Minibinder against an AcrR family transcriptional regulator: notes on successive mutants

The target was an AcrR family transcriptional regulator from Lactobacillaceae, possibly one domain of it.

Target sequence: MSLEQYQLTDAKLVNHLFDLIEDGQKLESITVTQLCLKSGVSRKTFYRHYPSTQKIIEGFVNNSANEFIGILKETPVLCLNDFIDVFFKFWFDNKNRRRVLQNYELFSYTIHRLIVLKLLDIINLTESSNWQHLTLKQQSIFFEFCTGGLWSALNTQSMTITDLNANFVIKSLFQPNN

Starting minibinder, the first reference: GPTPRQRRLARRMRRIIREQDREVRDAKRDFKENNDPDDDDAIRDLLDRLDEVYLLYFFAIFFFFALN

Every structure and every binding outcome in these notes was computed, and none was measured.

The first mutant carried Q20->Y/F62->L. With both made, binding to the target was predicted to be better than with the starting design, so this mutant became the reference. Binder residue 20 lies in the first helix, where glutamine hydrogen-bonded to target N66 and packed against I69; tyrosine did both as well. Residue 62, late in the second helix, had touched L80, F83 and L150 as phenylalanine, and as leucine it kept F83 and L150. Binder I17 lost its contact with I69. Tyrosine may have suited the site by pairing a polar group with a larger ring, but the two replacements came together and the contacts do not divide the credit.

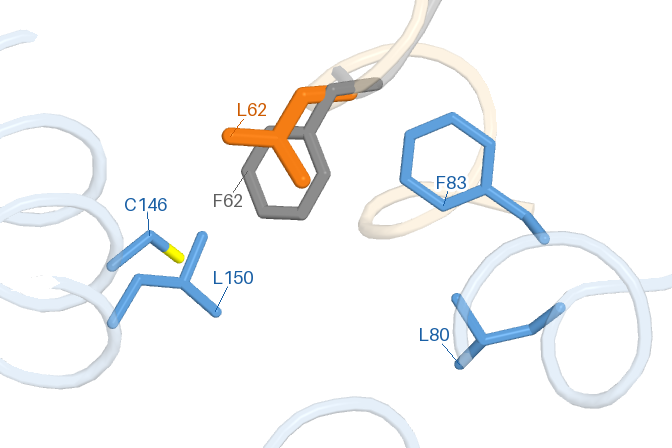
Close-up of F62->L, with the old side chain gray, the new one orange, and target residues L80, F83, C146 and L150 blue. Here and below, any dashes link polar atoms that lie close in one sampled model; the text counts only contacts that most of the models share.

Scored Y20->F on the new reference. Verdict: a predicted loss, so Y20 stayed. This replacement stood alone and removed only the hydroxyl. Phenylalanine still packed on target I69, but the hydrogen bond to N66 was gone. The likely reason is that N66, a polar side chain, was left without its partner.

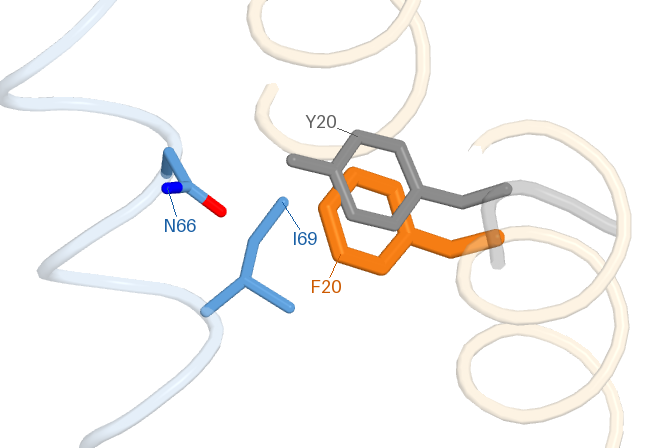
Close-up of Y20->F, with target residues N66 and I69.

Against the target, the A66->L mutant was predicted to perform better than the reference, and it took over that role. Residue 66 sits near the end of the binder's second helix. Alanine there had packed on target F174; leucine packed on L80 instead. As a single replacement, it can be given the credit. The larger apolar side chain probably offered more surface to a greasy part of the target.

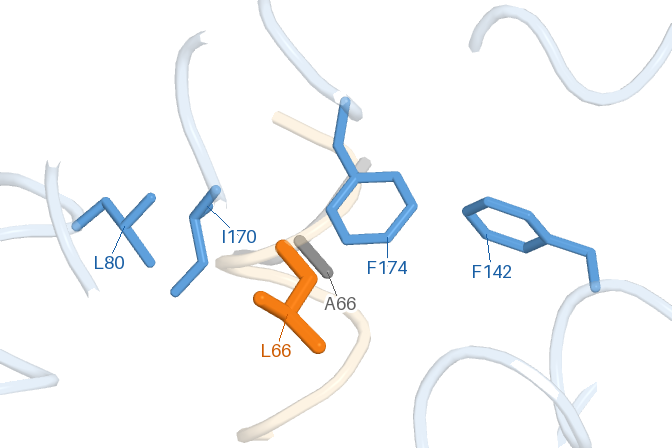
Close-up of A66->L, with target residues L80, F142, I170 and F174.

Next came R15->N/P37->L/Y57->L. With these made, binding was predicted to be far poorer, and the reference was kept. In the reference, R15 in the first helix formed a salt bridge with target E127, P37 in the loop between the helices only grazed M1, S2 and L3, and Y57 in the second helix packed on I122. The model could not place the mutant reliably, so its new contacts cannot be read. Losing the positive charge opposite E127 is a plausible contributor, though the three replacements were not separated.

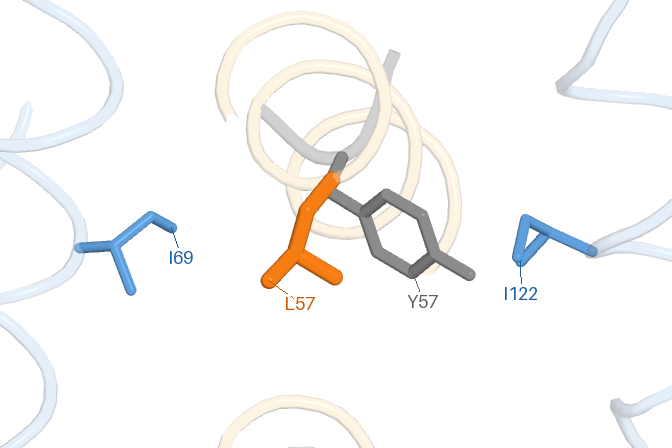
Close-up of Y57->L, with target residues I69 and I122.

Scored L9->A/R18->D/F64->N. Verdict: a predicted gain, and all three replacements were carried forward in the new reference. L9, in the first helix, had lightly touched target L78, and alanine did the same. R18, also in the first helix, had no steady contact with the target before or after. F64, in the second helix, had brushed T126, as asparagine then did. Elsewhere, binder I16 gained packing on L125, F58 on F83 and F65 on L78. These sites seem to tolerate smaller or more polar side chains because little rested on them, but the contacts do not show which replacement helped.

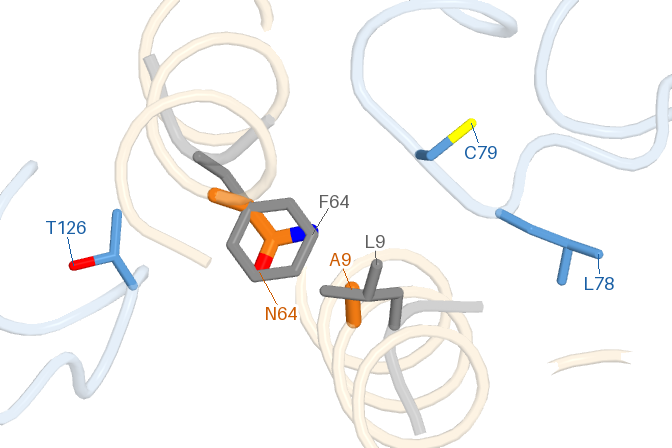
Close-up of L9->A and F64->N, with target residues L78, C79 and T126.

Against the target, the Y20->S/L55->M mutant was predicted to perform far worse than the reference, which stayed in place. Serine at 20 lost both the hydrogen bond to N66 and the packing on I69. At 55, in the second helix, leucine had packed on target N62; methionine kept that and added V61. New contacts from M13, I17 and D40 did not rescue the mutant. Serine is probably too small to replace tyrosine here, although the share owed to L55->M is unknown.

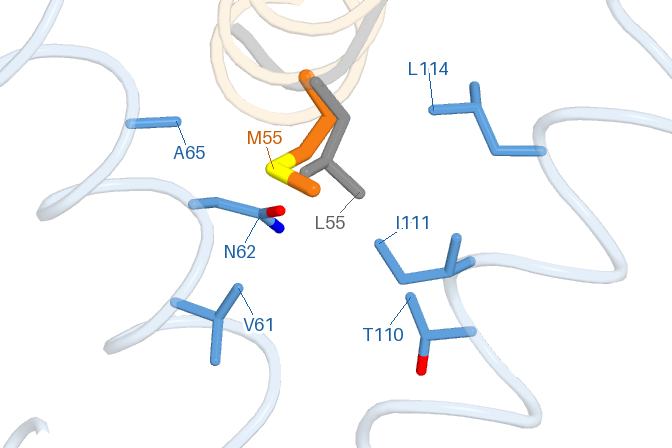
Close-up of L55->M, with target residues V61, N62, A65, T110, I111 and L114.

With L46->M/I61->V/F65->V made, all in the second helix, binding was predicted to be far poorer, and the reference stood. Methionine at 46 packed on target L3, which leucine had only grazed. Valine at 61 still packed on L72 and F83. At 65, phenylalanine had covered V77, L78, C79, L80 and F83, while valine reached only L80 and F83. M13, I16 and F58 also lost packing. The smaller side chain at 65 probably left apolar target surface uncovered, but the three replacements were tested only as a set.

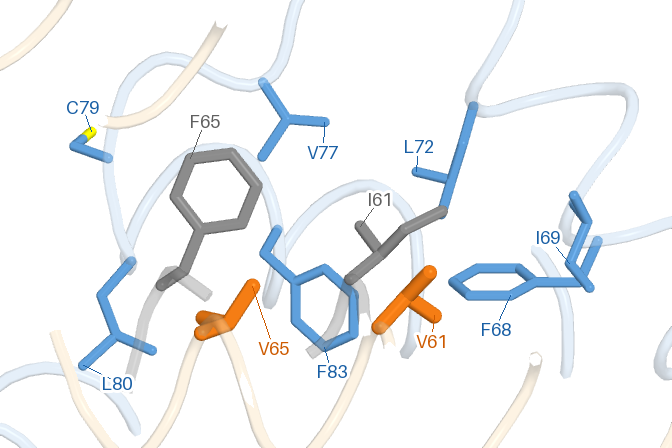
Close-up of F65->V and I61->V, with target residues F68, I69, L72, V77, C79, L80 and F83.

Scored R12->Q/F58->I/L67->S. Verdict: a predicted loss, with the reference unchanged. The R12 side chain had hydrogen-bonded to the backbone of target T126; glutamine only brushed that residue. F58 had packed on F68, F83 and F87, and isoleucine shifted to A65, F68 and I69. At 67, leucine had packed on S128, W131 and F142. Serine hydrogen-bonded to S128 and W131 instead, while the binder's own backbone there kept its hydrogen bond to N130. Trading apolar packing for polar contacts at 67 may have cost binding, but the blame cannot be assigned among the three.

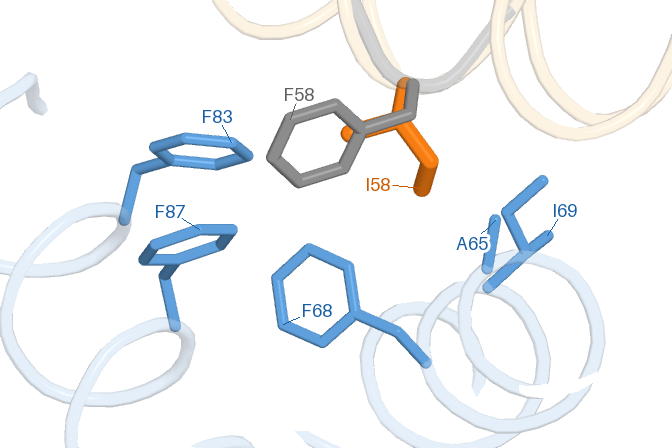
Close-up of F58->I, with target residues A65, F68, I69, F83 and F87.

Against the target, the F65->Y mutant was predicted to perform on par with the reference, which was retained. Tyrosine kept all of phenylalanine's packing on V77, L78, C79, L80 and F83, and its side chain added a hydrogen bond to the backbone of V77. Binder L66 also picked up L150. The ring was evidently accommodated with its extra hydroxyl, yet the added hydrogen bond brought no clear predicted benefit.

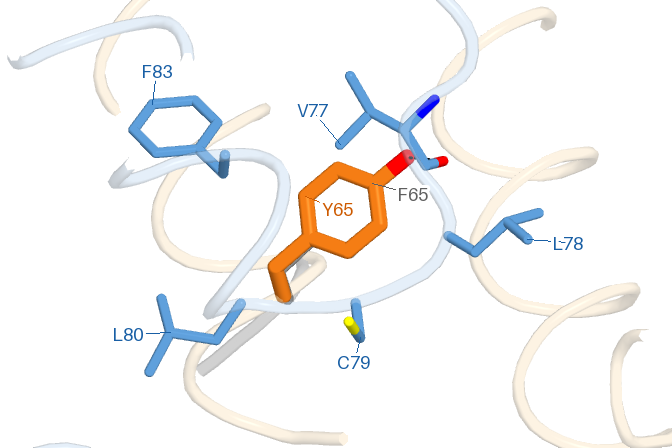
Close-up of F65->Y, with target residues V77, L78, C79, L80 and F83.

With L46->K made alone, binding was predicted to be far poorer, and L46 was kept. Leucine here, early in the second helix, had only grazed target L3, and the mutant could not be placed with confidence. Lysine brings a positive charge where an apolar side chain had been, which may be unwelcome. Even so, so slight a contact does not explain so large a drop.

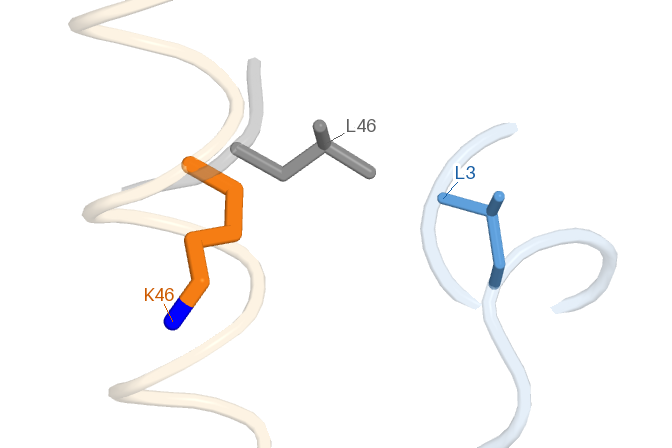
Close-up of L46->K, with the mutant laid onto the earlier design's pose and target residue L3 drawn.

Scored E19->R/F59->M/F65->Y. Verdict: a large predicted loss, leaving the reference in place. In the first helix, arginine at 19 packed on target L125, which glutamate had barely reached. At 59, in the second helix, phenylalanine had packed on I111, L114 and T147, but methionine held only I111. Tyrosine at 65 again kept its packing and bonded to the V77 backbone. Since F65->Y alone had been about neutral, suspicion falls on E19->R, F59->M or the combination. The loss of the aromatic ring at 59 is a reasonable suspect.

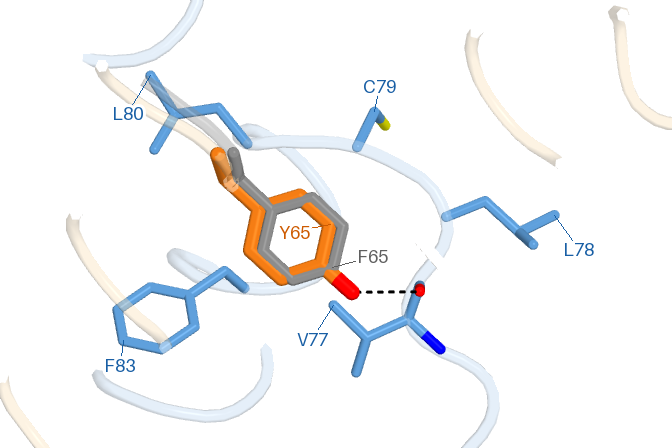
Close-up of F65->Y, with target residues V77, L78, C79, L80 and F83.

Against the target, the R14->E/D40->N mutant was predicted to perform far worse than the reference, which held. R14, in the first helix, had no steady contact with the target, and neither did its glutamate replacement. D40, at the start of the second helix, had packed on target R48 and formed a salt bridge with it; asparagine only skimmed M1. L56 also lost D121, and F58 lost F83. Asparagine carries no charge to pair with R48, which probably mattered, though R14->E was never tested apart from it.

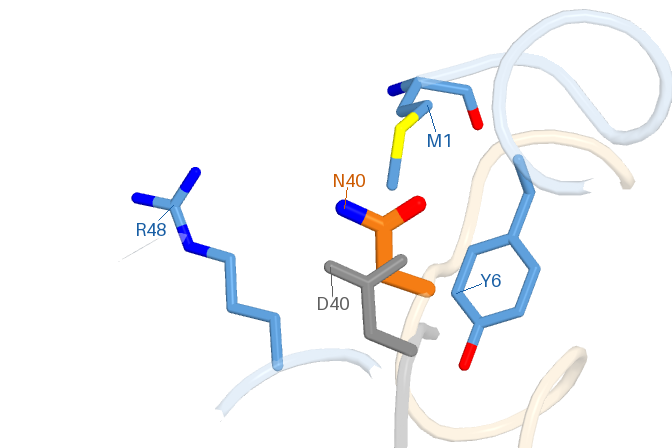
Close-up of D40->N, with target residues M1, Y6 and R48.

With Q6->F/I43->V made, binding was predicted to be far poorer, and the reference went unchanged. Q6, in the first helix, had packed on target L78, and I43, in the second, on S2, L3 and Y6. No dependable pose came out for the mutant. Valine is slightly smaller than isoleucine and phenylalanine much bulkier than glutamine, but the old contacts do not show which change did the harm.

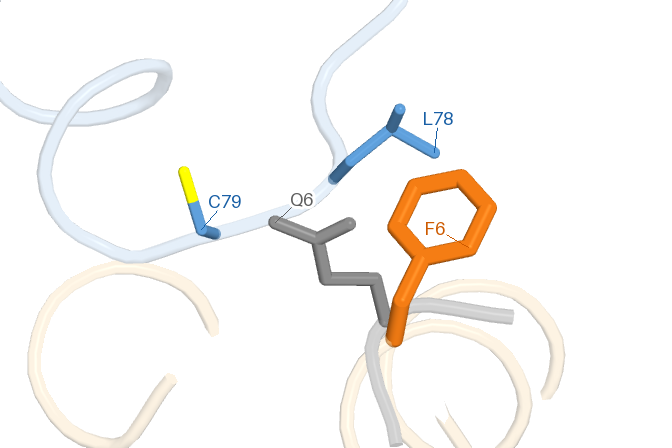
Close-up of Q6->F, with the mutant laid onto the earlier design's pose and target residues L78 and C79 drawn.

Scored I17->R/L55->F/L67->N. Verdict: a large predicted loss, and none of the three was adopted. I17 had packed on target K73, L55 on N62, and L67 on S128, W131 and F142. The model found no reliable placement for the mutant. Arginine at 17 would put a second positive charge near K73, a likely source of repulsion, but the other two replacements may have contributed.

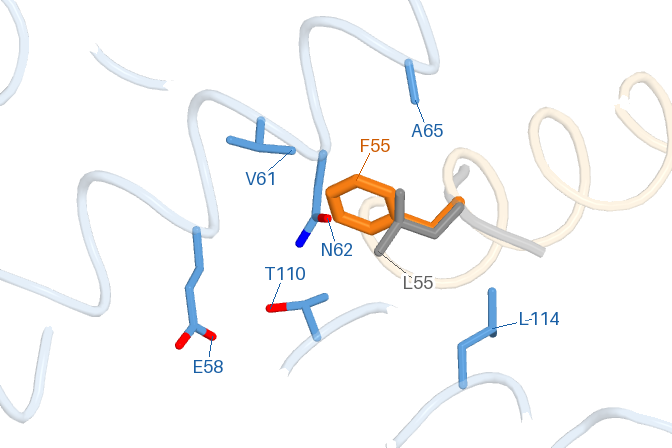
Close-up of L55->F, with the mutant laid onto the earlier design's pose and target residues E58, V61, N62, A65, T110 and L114 drawn.

Against the target, the D21->N/F59->K/N64->H mutant was predicted to perform far worse than the reference, which remained. D21, in the first helix, had formed a salt bridge with target K73; F59 had packed on I111, L114 and T147; N64 had only brushed T126. Again the new pose was too uncertain to read. Asparagine gives up the charge that paired with K73, and lysine puts one among largely apolar neighbors. Either could account for the drop.

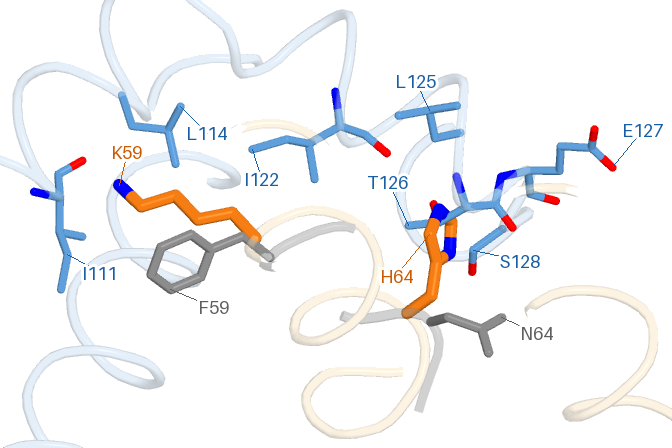
Close-up of F59->K and N64->H, with the mutant laid onto the earlier design's pose and target residues I111, L114, I122, L125, T126, E127 and S128 drawn.

With L55->Q/F59->T made, binding was predicted to be far poorer, so both original residues stayed. Leucine at 55 had packed on target N62 and phenylalanine at 59 on I111, L114 and T147. The mutant's contacts could not be modelled with confidence. Both replacements are more polar, and threonine is also much smaller than phenylalanine, which fits poorly with the apolar side chains of I111 and L114.

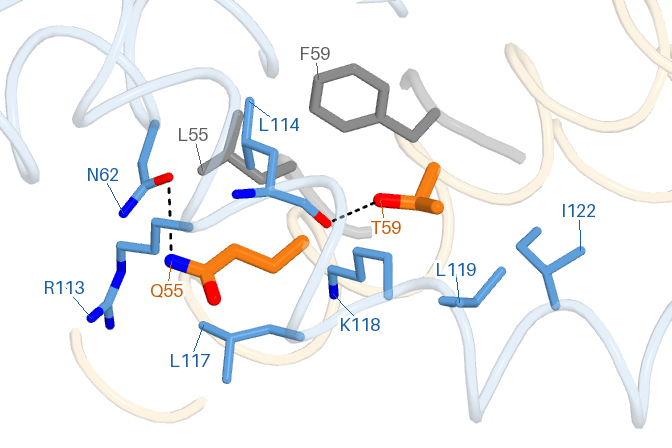
Close-up of L55->Q and F59->T, with target residues N62, R113, L114, L117, K118, L119 and I122.

Scored I17->V/F59->Y. Verdict: a large predicted loss, with the reference untouched. Valine at 17 packed on target I69 as well as K73. Tyrosine at 59 kept I111 but exchanged L114 and T147 for L119, L67 lost S128, and the whole binder shifted in its modelled pose. The added hydroxyl at 59 may not have suited the apolar surroundings, even with the ring retained; the pair does not settle it.

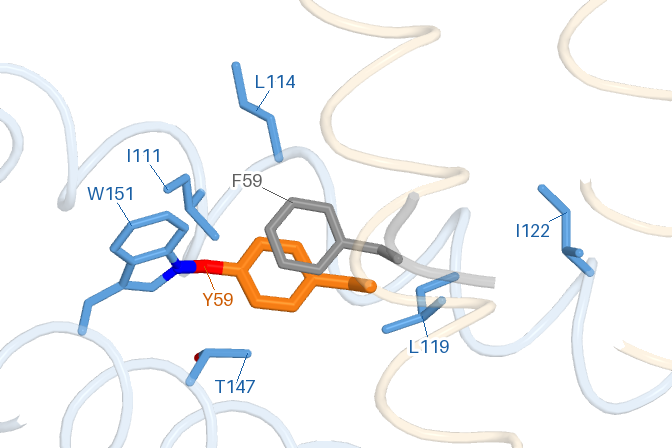
Close-up of F59->Y, with target residues I111, L114, L119, I122, T147 and W151.

Against the target, the D38->W/L46->I/L56->Y mutant was predicted to perform worse than the reference, which was kept. The side chain of D38, in the loop, had hydrogen-bonded to the backbone of target S2; tryptophan packed on M1 and S2 instead. Isoleucine at 46 had no steady contact. Tyrosine at 56 packed on K118, D121, I122 and L125, more widely than leucine had on D121 and I122. However, Y57 and A60 both lost L125, and F59 lost L114. The bulkier tyrosine may have disturbed its neighbors, though its own contacts improved and the cause remains open.

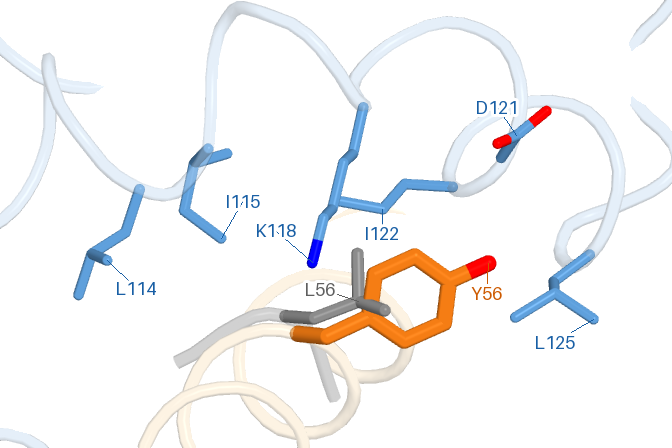
Close-up of L56->Y, with target residues L114, I115, K118, D121, I122 and L125.

The best design overall was therefore the L9->A/R18->D/F64->N mutant, which also carried Q20->Y, F62->L and A66->L. It was predicted to bind far better than the starting design.

Final sequence: GPTPRQRRAARRMRRIIDEYDREVRDAKRDFKENNDPDDDDAIRDLLDRLDEVYLLYFFAILFNFLLN

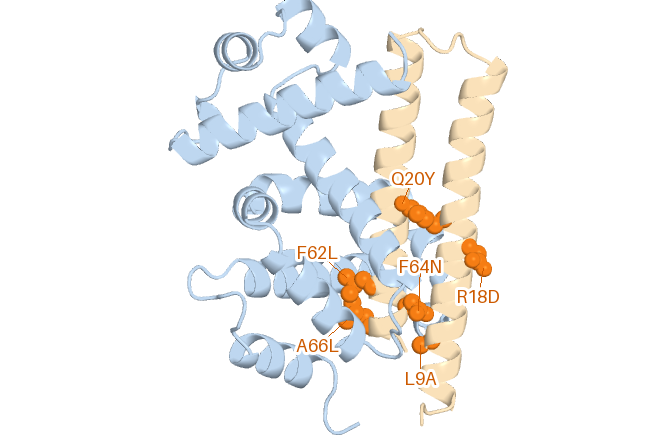
The whole final complex, with the target pale blue, the binder pale orange, and the side chains that differ from the start shown as orange spheres.

What the predictions favor is a binder whose second helix lays apolar side chains along the target, with a first helix adding polar and charged contacts. The clearest lessons come from replacements made alone. Position 20 wants tyrosine, with its ring on I69 and its hydroxyl kept for the bond to N66. Position 66 favors leucine over alanine. Position 65 accepts phenylalanine or tyrosine about equally, and valine there appeared only in a much weaker set. Position 46 should not be lysine, although its slight contact with the target leaves the reason unclear.

Other lessons are less certain because the replacements came in groups. Phenylalanine at 59, against I111, L114 and T147, is best left alone: methionine, lysine, threonine and tyrosine all appeared in mutants predicted to be far worse. Leucine at 55 looks similarly worth keeping, as methionine, phenylalanine and glutamine fared no better. Isoleucine at 17 and leucine at 67 are also prudent choices. The charged pairs D21 with K73, D40 with R48 and R15 with E127 deserve protection, since each mutant that removed one was predicted to lose heavily. Smaller or polar residues are best confined to positions with little contact, such as 9, 18 and 64, where alanine, aspartate and asparagine were accepted together. Even there caution is due, as position 46 showed that a light touch on the target does not make a residue expendable.